The target is shikimate kinase from Geminocystaceae, an enzyme of the pathway that makes aromatic amino acids. Its binding site combines a helical surface with neighbouring loops, and the binder is a 64-residue helical miniprotein.

Target sequence: MAKILIFGNSSSGKSTLAQKIVKTYHFSPLDLDTIAWKPELQNPQRRSFEDSCQDILDFTKDKSDWVMEGCYGDLISFIGNYCDRLIFLNPDIETCVQNCRQRPWESHKYDSLEAQNANLEMLVKWIKDYYIRDDEFSLSAHRQIFDSFKGKKVEYNHNWEEKEVFSWLNPLD

Starting binder: MELTVIEALFRFAVFVLLEENPEYTEEEVEAYVAEMSDEELREFFMENSDSPTGKKYMARYFAH

Computed backbone of the complex, before any changes:
């Protein structure tokens, strides 16, 4: 039984790792993208911190094990009070850019592969800015959260590998 | 591929201009942006992607 939080830059492999954990251990997944934003608005707006945190608490209420993943430093800091294990996926910028150029179609985010690829240069810009941002999506925000966490934690400075991650996860408490 | 990239830059420009100029309708802003060249759209993106308004767009679509 474990409560796992995965975070890092865009294209660092967060979603893929969460899906592997779900498939292996049958944990309940939460993608923070699904609760961070107000739905169906012309003008993108973050939900209030209180509303997003309430959805997180509601998700956890009946679950002894789960995996959450995202990049929202404010939400990640909050979830850090409830998780058993923290995984920081921190491959360098060049690796994240390579990952995004090689990604398969993400039909939950894009209507087509063509639509996904149309946004590629904007995504590359977003990935490259990770080191210089000063907001909740930044390396600086993620670094502070990771460094201050007192529980069991790991940082990978390369593309994660199944053997190393599941070796580190085993045994689950 | 080129058309699809230009469409993405168009949507970015419309979002930023509409947010910063709320007195205009989406249709009015789209008409203005439609007259921008491909080079002007790329320059607009580079100049505005780090602004407070541009960051809202970028985070919504690329923070994952």
């Amino acid at each position: 039984m474990a409560k796992i939080l995965i975070f890092g830059n865009s294209s660092s492999g967060k979603s893929t790792l969460a899906q592997k954990i779900v498939k292996t251990y049958h944990f309940s997944p939460l993608d923070l993208d699904t609760i961070a934003w107000k739905p169906e608005l012309q003008n993108p707006q973050r939900r209030s911190f209180e509303d997003s945190c309430q959805d997180i608490l509601d998700f956890t209420k009946d679950k002894s094990d789960w995996v959450m993943e995202g990049c929202y430093g404010d939400l990640i800091s909050f979830i850090g009070n409830y998780c058993d294990r923290l995984i920081f996926l921190n491959p360098d910028i060049e690796t994240c850019v390579q990952n995004c150029r090689q990604r398969p179609w993400e039909s939950h985010k894009y209507d087509s592969l063509e639509a996904q690829n149309a946004n590629l240069e904007m995504l590359v810009k977003w990935i490259k800015d990770y080191y210089i941002r000063d907001d909740e999506f930044s390396l600086s925000a993620h670094r502070q959260i990771f460094d201050s966490f007192k529980g069991k934690k790991v940082e990978y400075n390369h593309n994660w590998e199944e053997k190393e991650v599941f070796s580190w996860l085993n045994p689950l408490d | 591929m080129e058309l699809t990239v230009i469409e993405a830059l168009f949507r970015f420009a419309v979002f930023v201009l509409l947010e910063e100029n709320p007195e205009y309708t989406e249709e009015e802003v789209e008409a203005y942006v439609a007259e921008m060249s491909d080079e002007e759209l790329r320059e607009f993106f580079m100049e505005n992607s780090d602004s407070p308004t541009g960051k809202k767009y970028m985070a919504r679509y690329f923070a994952h």

Initially, the binder's fourth helix and tail lie against target W37, P44, M122, W126 and F137, with polar residues such as target D33 and K125 nearby. Every gain, loss or neutral effect described here, like every structure, is computed rather than measured. Each variant is made from, and compared with, the current lead, meaning the best design so far. Residues belong to the binder unless marked as the target's.

Problem: M58, in helix 4, rests against target M122 and W126. What does M58I do?

Solution: Predicted affinity falls sharply, and the variant cannot be placed reliably on the target. Isoleucine branches close to the backbone and may lack the reach and flexibility of methionine.

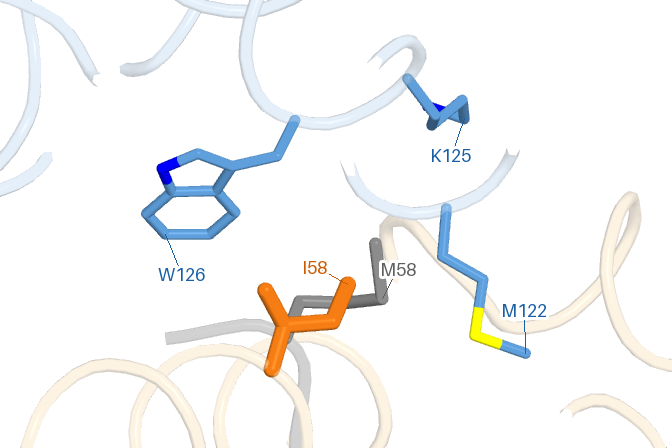
M58I laid onto the earlier pose, with the old side chain gray, the new one orange, and target M122, K125 and W126 blue. Only one of the repeated predictions is pictured each time, with dashes for its possible hydrogen bonds; the description keeps to bonds found in a majority of the models.

Problem: A8 grazes target A118, N119 and M122, while R60 lies against target W37 and P44. A63 touches target W126 and F137, and its backbone hydrogen-bonds to target Y72. What follows from A8I, R60L and A63V?

Solution: Computed binding goes down, with no dependable pose. Enlarging the alanines could crowd the interface, but no single change can be blamed.

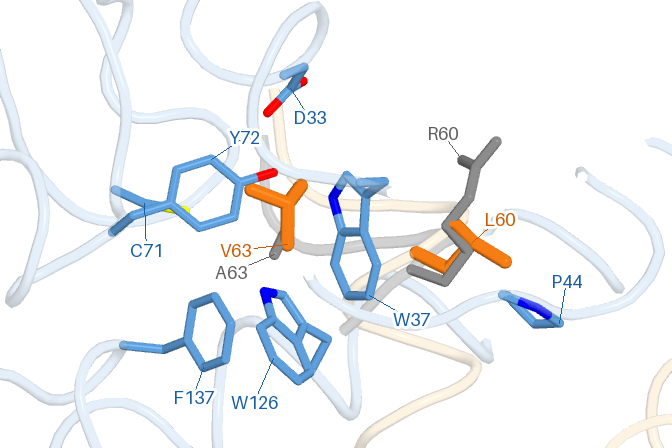
A63V and R60L with target W37, P44, Y72, W126 and F137.

Problem: Loop residue D50 forms a salt bridge with target K125 but sits near the like charge of target D129. How does D50E fare?

Solution: It is predicted to diminish binding, and its placement is uncertain. The charge is unchanged, so the longer side chain may position it less favorably between these neighbours.

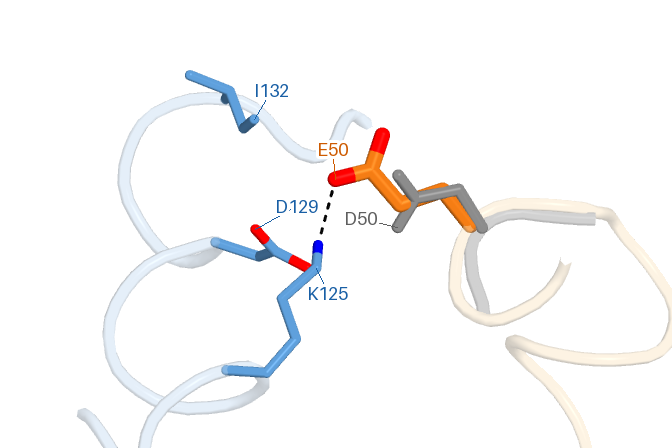
D50E with target K125, D129 and I132.

Problem: A59, in helix 4, nestles among target W37, W126 and F137. What happens with A59L?

Solution: The change is expected to reduce affinity. No trustworthy pose emerges, but leucine may be too long for the space between these rings.

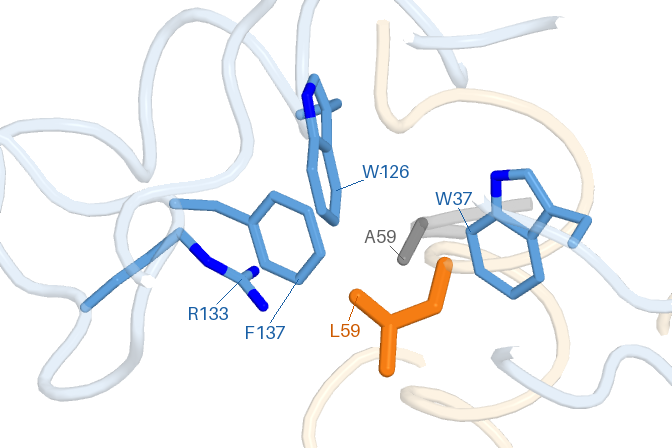
A59L with target W37, W126 and F137.

Problem: V5 touches target A118, and A59 faces the aromatic cluster. Terminal H64 lies against target D33, its backbone hydrogen-bonded to target S10 and K14. What do V5I, A59W and H64R do?

Solution: Together they are predicted to be very damaging, leaving the binding geometry unresolved. Crowding by tryptophan is plausible, though the other changes may contribute.

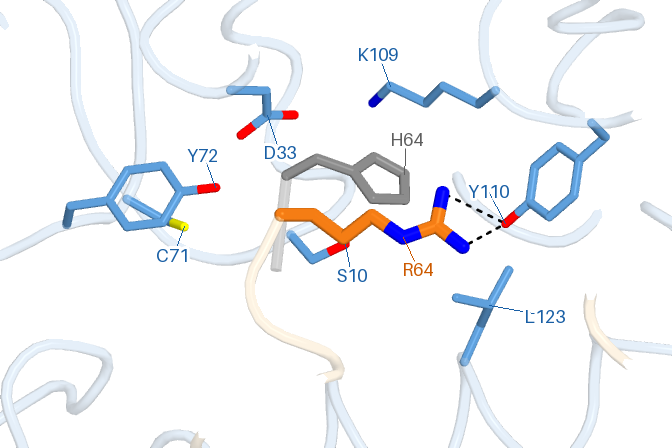
H64R with target S10, D33, C71 and Y72.

Problem: R60 extends from helix 4 along target W37 and P44. What is the effect of R60W?

Solution: Computed binding goes down steeply, and no reliable contacts can be assigned. The rigid double ring may not fit where a flexible arginine does.

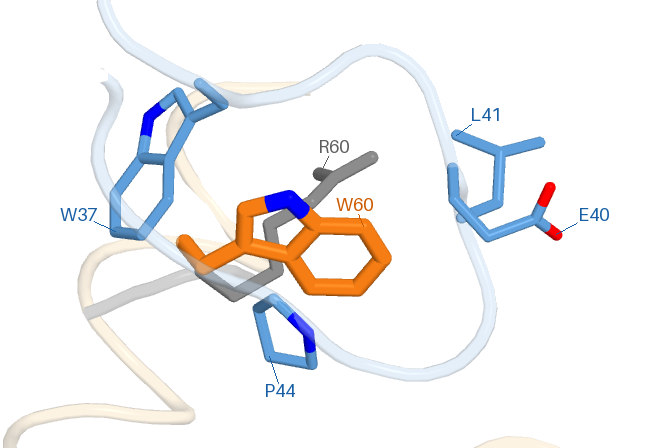
R60W with target W37, E40, L41 and P44.

Problem: F15 touches target P44, and A31 has no stable target partner. F62 contacts target N119, M122, L123 and W126, with backbone hydrogen bonds to target S10 and W126. How do F15N, A31E and F62I fare?

Solution: Predicted affinity falls, and the complex is poorly defined. Losing the broadly contacting ring of F62 is one possible cause, but this variant does not isolate it.

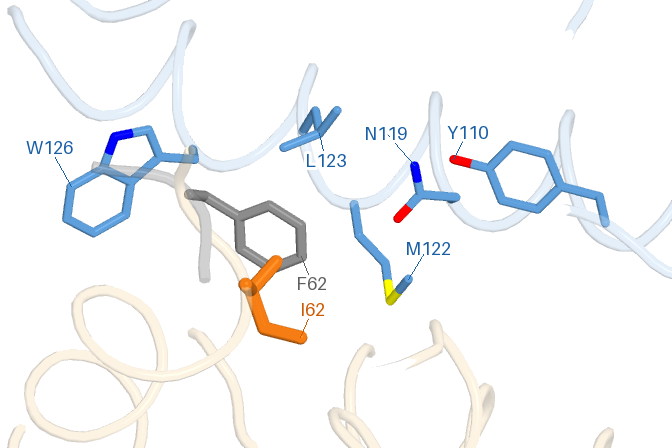
F62I with target N119, M122, L123 and W126.

Problem: F62 sits late in helix 4, against that same helical patch of the target. What does F62M do alone?

Solution: It is predicted to be tolerated, and the starting design remains the current lead. Methionine keeps the same packing partners, suggesting that a flexible hydrophobic chain can replace the ring. The backbone bonds to target W126 and Y72 disappear, as does V5's contact with target A118.

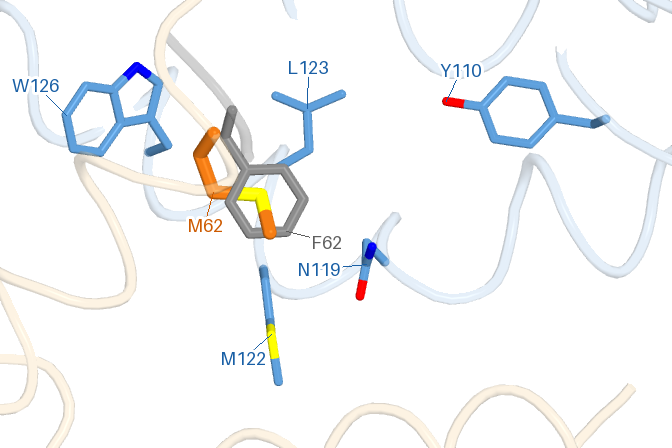
F62M with target N119, M122, L123 and W126.

Problem: K56, in helix 4, only brushes target W37 and P44. What comes of K56A?

Solution: Predicted affinity rises, and this variant becomes the current lead. Alanine makes equally little contact, but K55 now meets target W126 and forms a salt bridge with target D135, while M46 reaches target K125. Backbone bonds to target W126 and Y72 are lost. The benefit seems indirect, perhaps because a shorter side chain lets its neighbours settle.

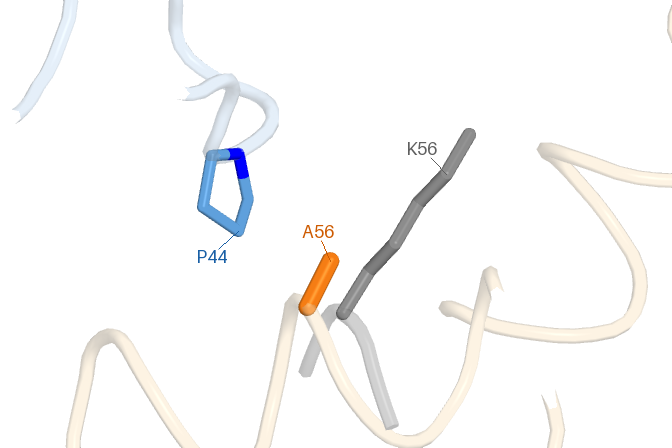
K56A with target P44.

Problem: With A56 in place, M58 still lies against target M122 and W126. How does M58I behave here?

Solution: It is expected to reduce affinity greatly, and no convincing pose is found. Isoleucine's shape apparently remains a poor match.

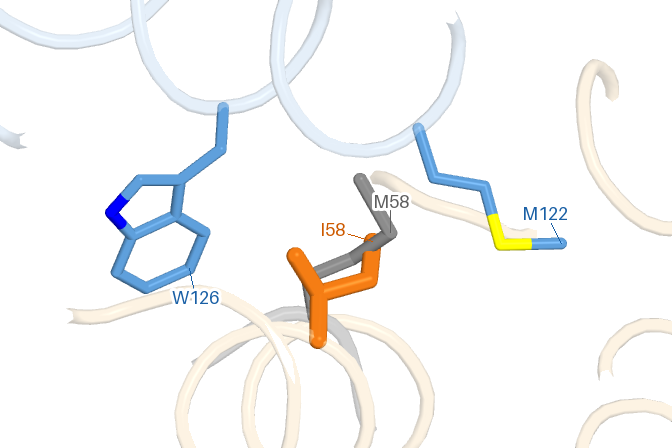
M58I with target M122 and W126.

Problem: A59 and A63 both touch target W126 and F137, and A59 also meets target W37. H64 hydrogen-bonds to target D33 and, through its backbone, to target S10, S11 and K14. What do A59P, A63L and H64Y do?

Solution: Predicted affinity falls a long way, with no settled placement. Proline may disrupt helix 4 and the larger residues may crowd the tail, but these effects cannot be separated.

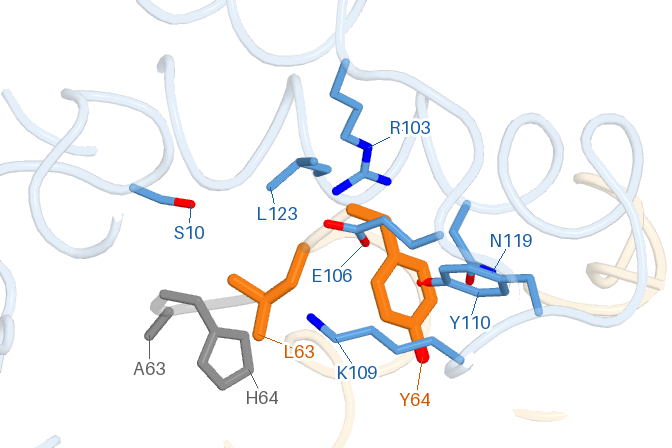
H64Y and A63L laid onto the earlier pose, with target S10, R103, Y110 and L123.

Problem: F15, in helix 1, leans on target N43 and P44. What happens with F15S?

Solution: The change is predicted to boost binding and joins K56A in the current lead. Serine hydrogen-bonds to target N43 and the binder shifts, bringing V5 against target Y110 and R42 against target A118 and N119. F12 leaves target M122, F45 leaves target K125, and F62 loses its backbone bond to target S10. A smaller polar residue may suit this loop and allow better seating overall.

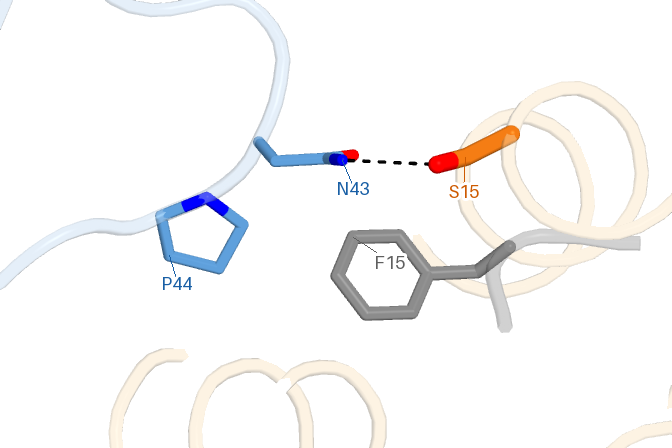
F15S with target N43 and P44.

Problem: In the shifted pose, R60 still rests on target W37 and P44. What does R60F do?

Solution: Computed binding holds steady, so the change is not kept. Phenylalanine has the same partners, and Y61 gains a hydrogen bond to the backbone of target Q42. Charge seems dispensable here, so tryptophan's earlier result may reflect its size or the earlier pose.

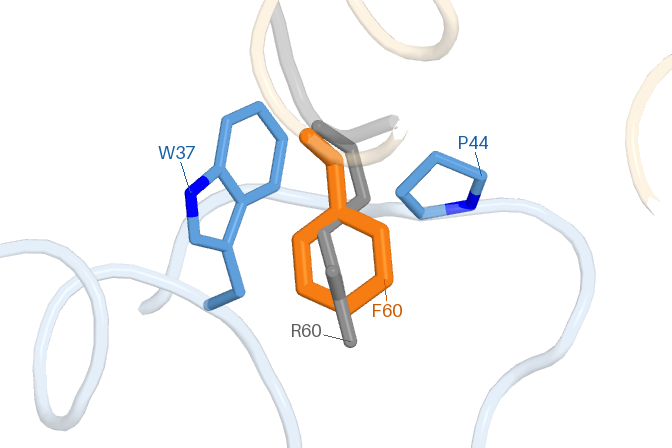
R60F with target W37 and P44.

Problem: In helix 3, R42 contacts target A118 and N119, hydrogen-bonding to the former's backbone, and F45 touches target M122. Y57 lies along target N43 and P44, hydrogen-bonding to the asparagine. How do R42P, F45M and Y57F fare?

Solution: The set is predicted to diminish binding. P42 touches target A118 and M122, and M45 keeps the old contact, but both hydrogen bonds vanish. F57 scarcely reaches target P44, and Y61 leaves it. These losses, or proline's strain on a helix, may outweigh F62's regained contacts with target S10, L123 and W126.

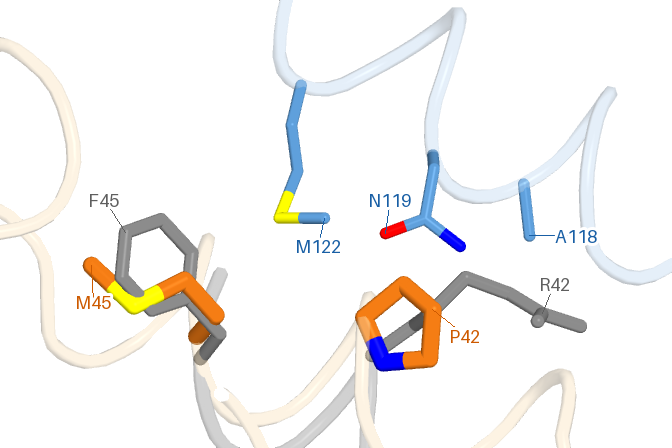
R42P and F45M with target A118, N119 and M122.

Problem: V5 touches target Y110 and shares a backbone hydrogen bond with target K109. Y57 engages target N43 and P44, and H64 bonds to target D33 and, by its backbone, target R103. What follows from V5I, Y57F and H64Q?

Solution: Predicted affinity is essentially unchanged, and the current lead stands. I5 contacts target Y110 and N119, while Q64 hydrogen-bonds to target D31 and E69. F62 again recovers contacts, but F57 loses the bond to target N43 and Y61 leaves target P44. Gains and losses may cancel.

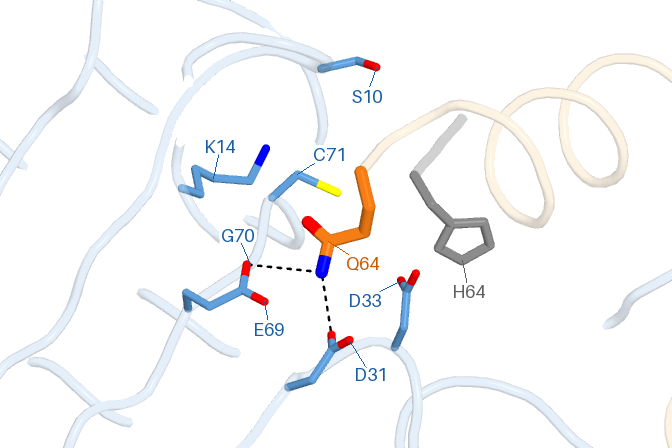
H64Q with target D31, D33, E69, G70 and C71.

Problem: M1 has no lasting target contact, V5 adjoins target K109 and Y110, and A59 faces target W37, W126 and F137. What do M1R, V5P and A59V do?

Solution: They are expected to enhance affinity, and all three enter the current lead. R1 merely skims target L41. P5 rests on target K109 and Y110 without the backbone bond, and L9 leaves target M122. V59 keeps its aromatic partners and adds target Y72. Valine may fill a space that leucine overfills, and proline often suits the start of a helix, but neither can be credited alone.

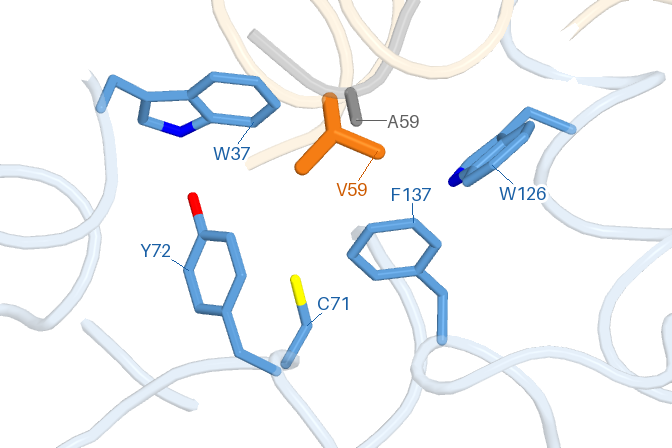
A59V with target W37, Y72, W126 and F137.

Problem: S15 now makes only glancing contact with target N43. What is the effect of S15N?

Solution: It is predicted to be tolerated but is not carried forward. Asparagine hydrogen-bonds to the backbone of target Q42, and K55 gains packing against target D135 and F137. Either small polar residue seems adequate here.

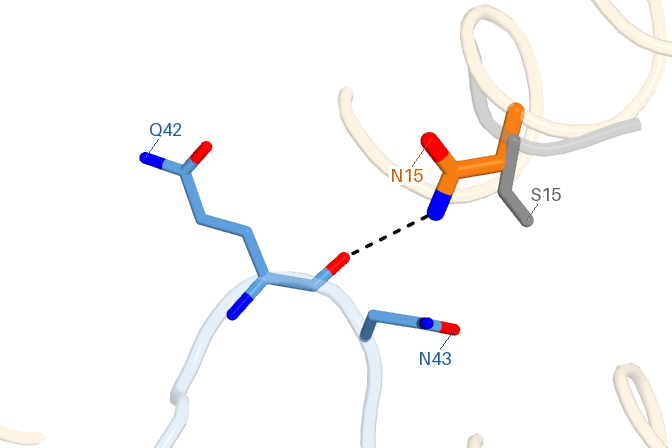
S15N with target Q42 and N43.

Problem: M58, now next to V59, still contacts target M122 and W126. What does M58I do in this setting?

Solution: Computed binding goes down, so methionine stays. Isoleucine retains target W126 but loses target M122, although K55 gains contact with target F137. This supports the inference that methionine's length lets it span both partners.

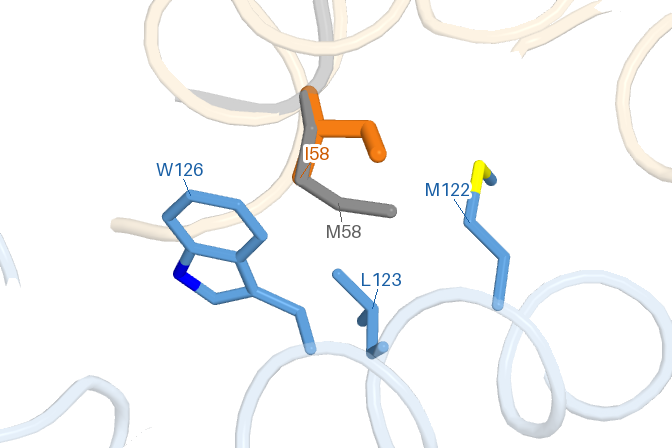
M58I with target M122, L123 and W126.

The best design carries M1R, V5P, F15S, K56A and A59V. Its predicted affinity is far above that of the start, and its interface is modelled with confidence.

Final binder: RELTPIEALFRFAVSVLLEENPEYTEEEVEAYVAEMSDEELREFFMENSDSPTGKAYMVRYFAH

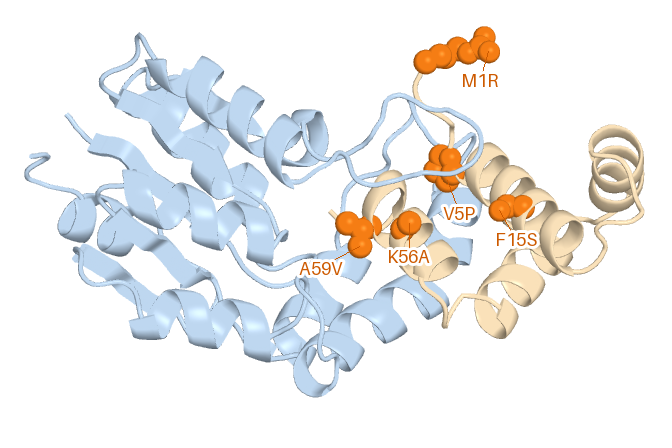
The final complex, with the target pale blue, the binder pale orange and side chains that differ from the start as orange spheres.

The predictions favor an interface carried by helix 4, with hydrophobic side chains of the appropriate shape. Position 58 prefers methionine to isoleucine against target M122 and W126. Position 59 suits a compact residue, alanine or valine, among the target's aromatic rings. Position 60 accepts arginine or phenylalanine against target W37 and P44, and position 62 accepts phenylalanine or methionine against target M122.

Around this core, the predictions favor alanine over lysine at 56 and a small polar residue at 15. The best model also pairs K55 with target D135, Y57 with the target's Q42 to P44 loop, H64 with target D33, P5 with target K109 and Y110, and R42 with target A118 and N119, though none of these positions is tested alone. The predictions argue against isoleucine at 58, leucine at 59, tryptophan at 60 and glutamate at 50. Proline at 42 or 59 and larger residues at 63 also look unfavorable, but that evidence comes only from combined changes.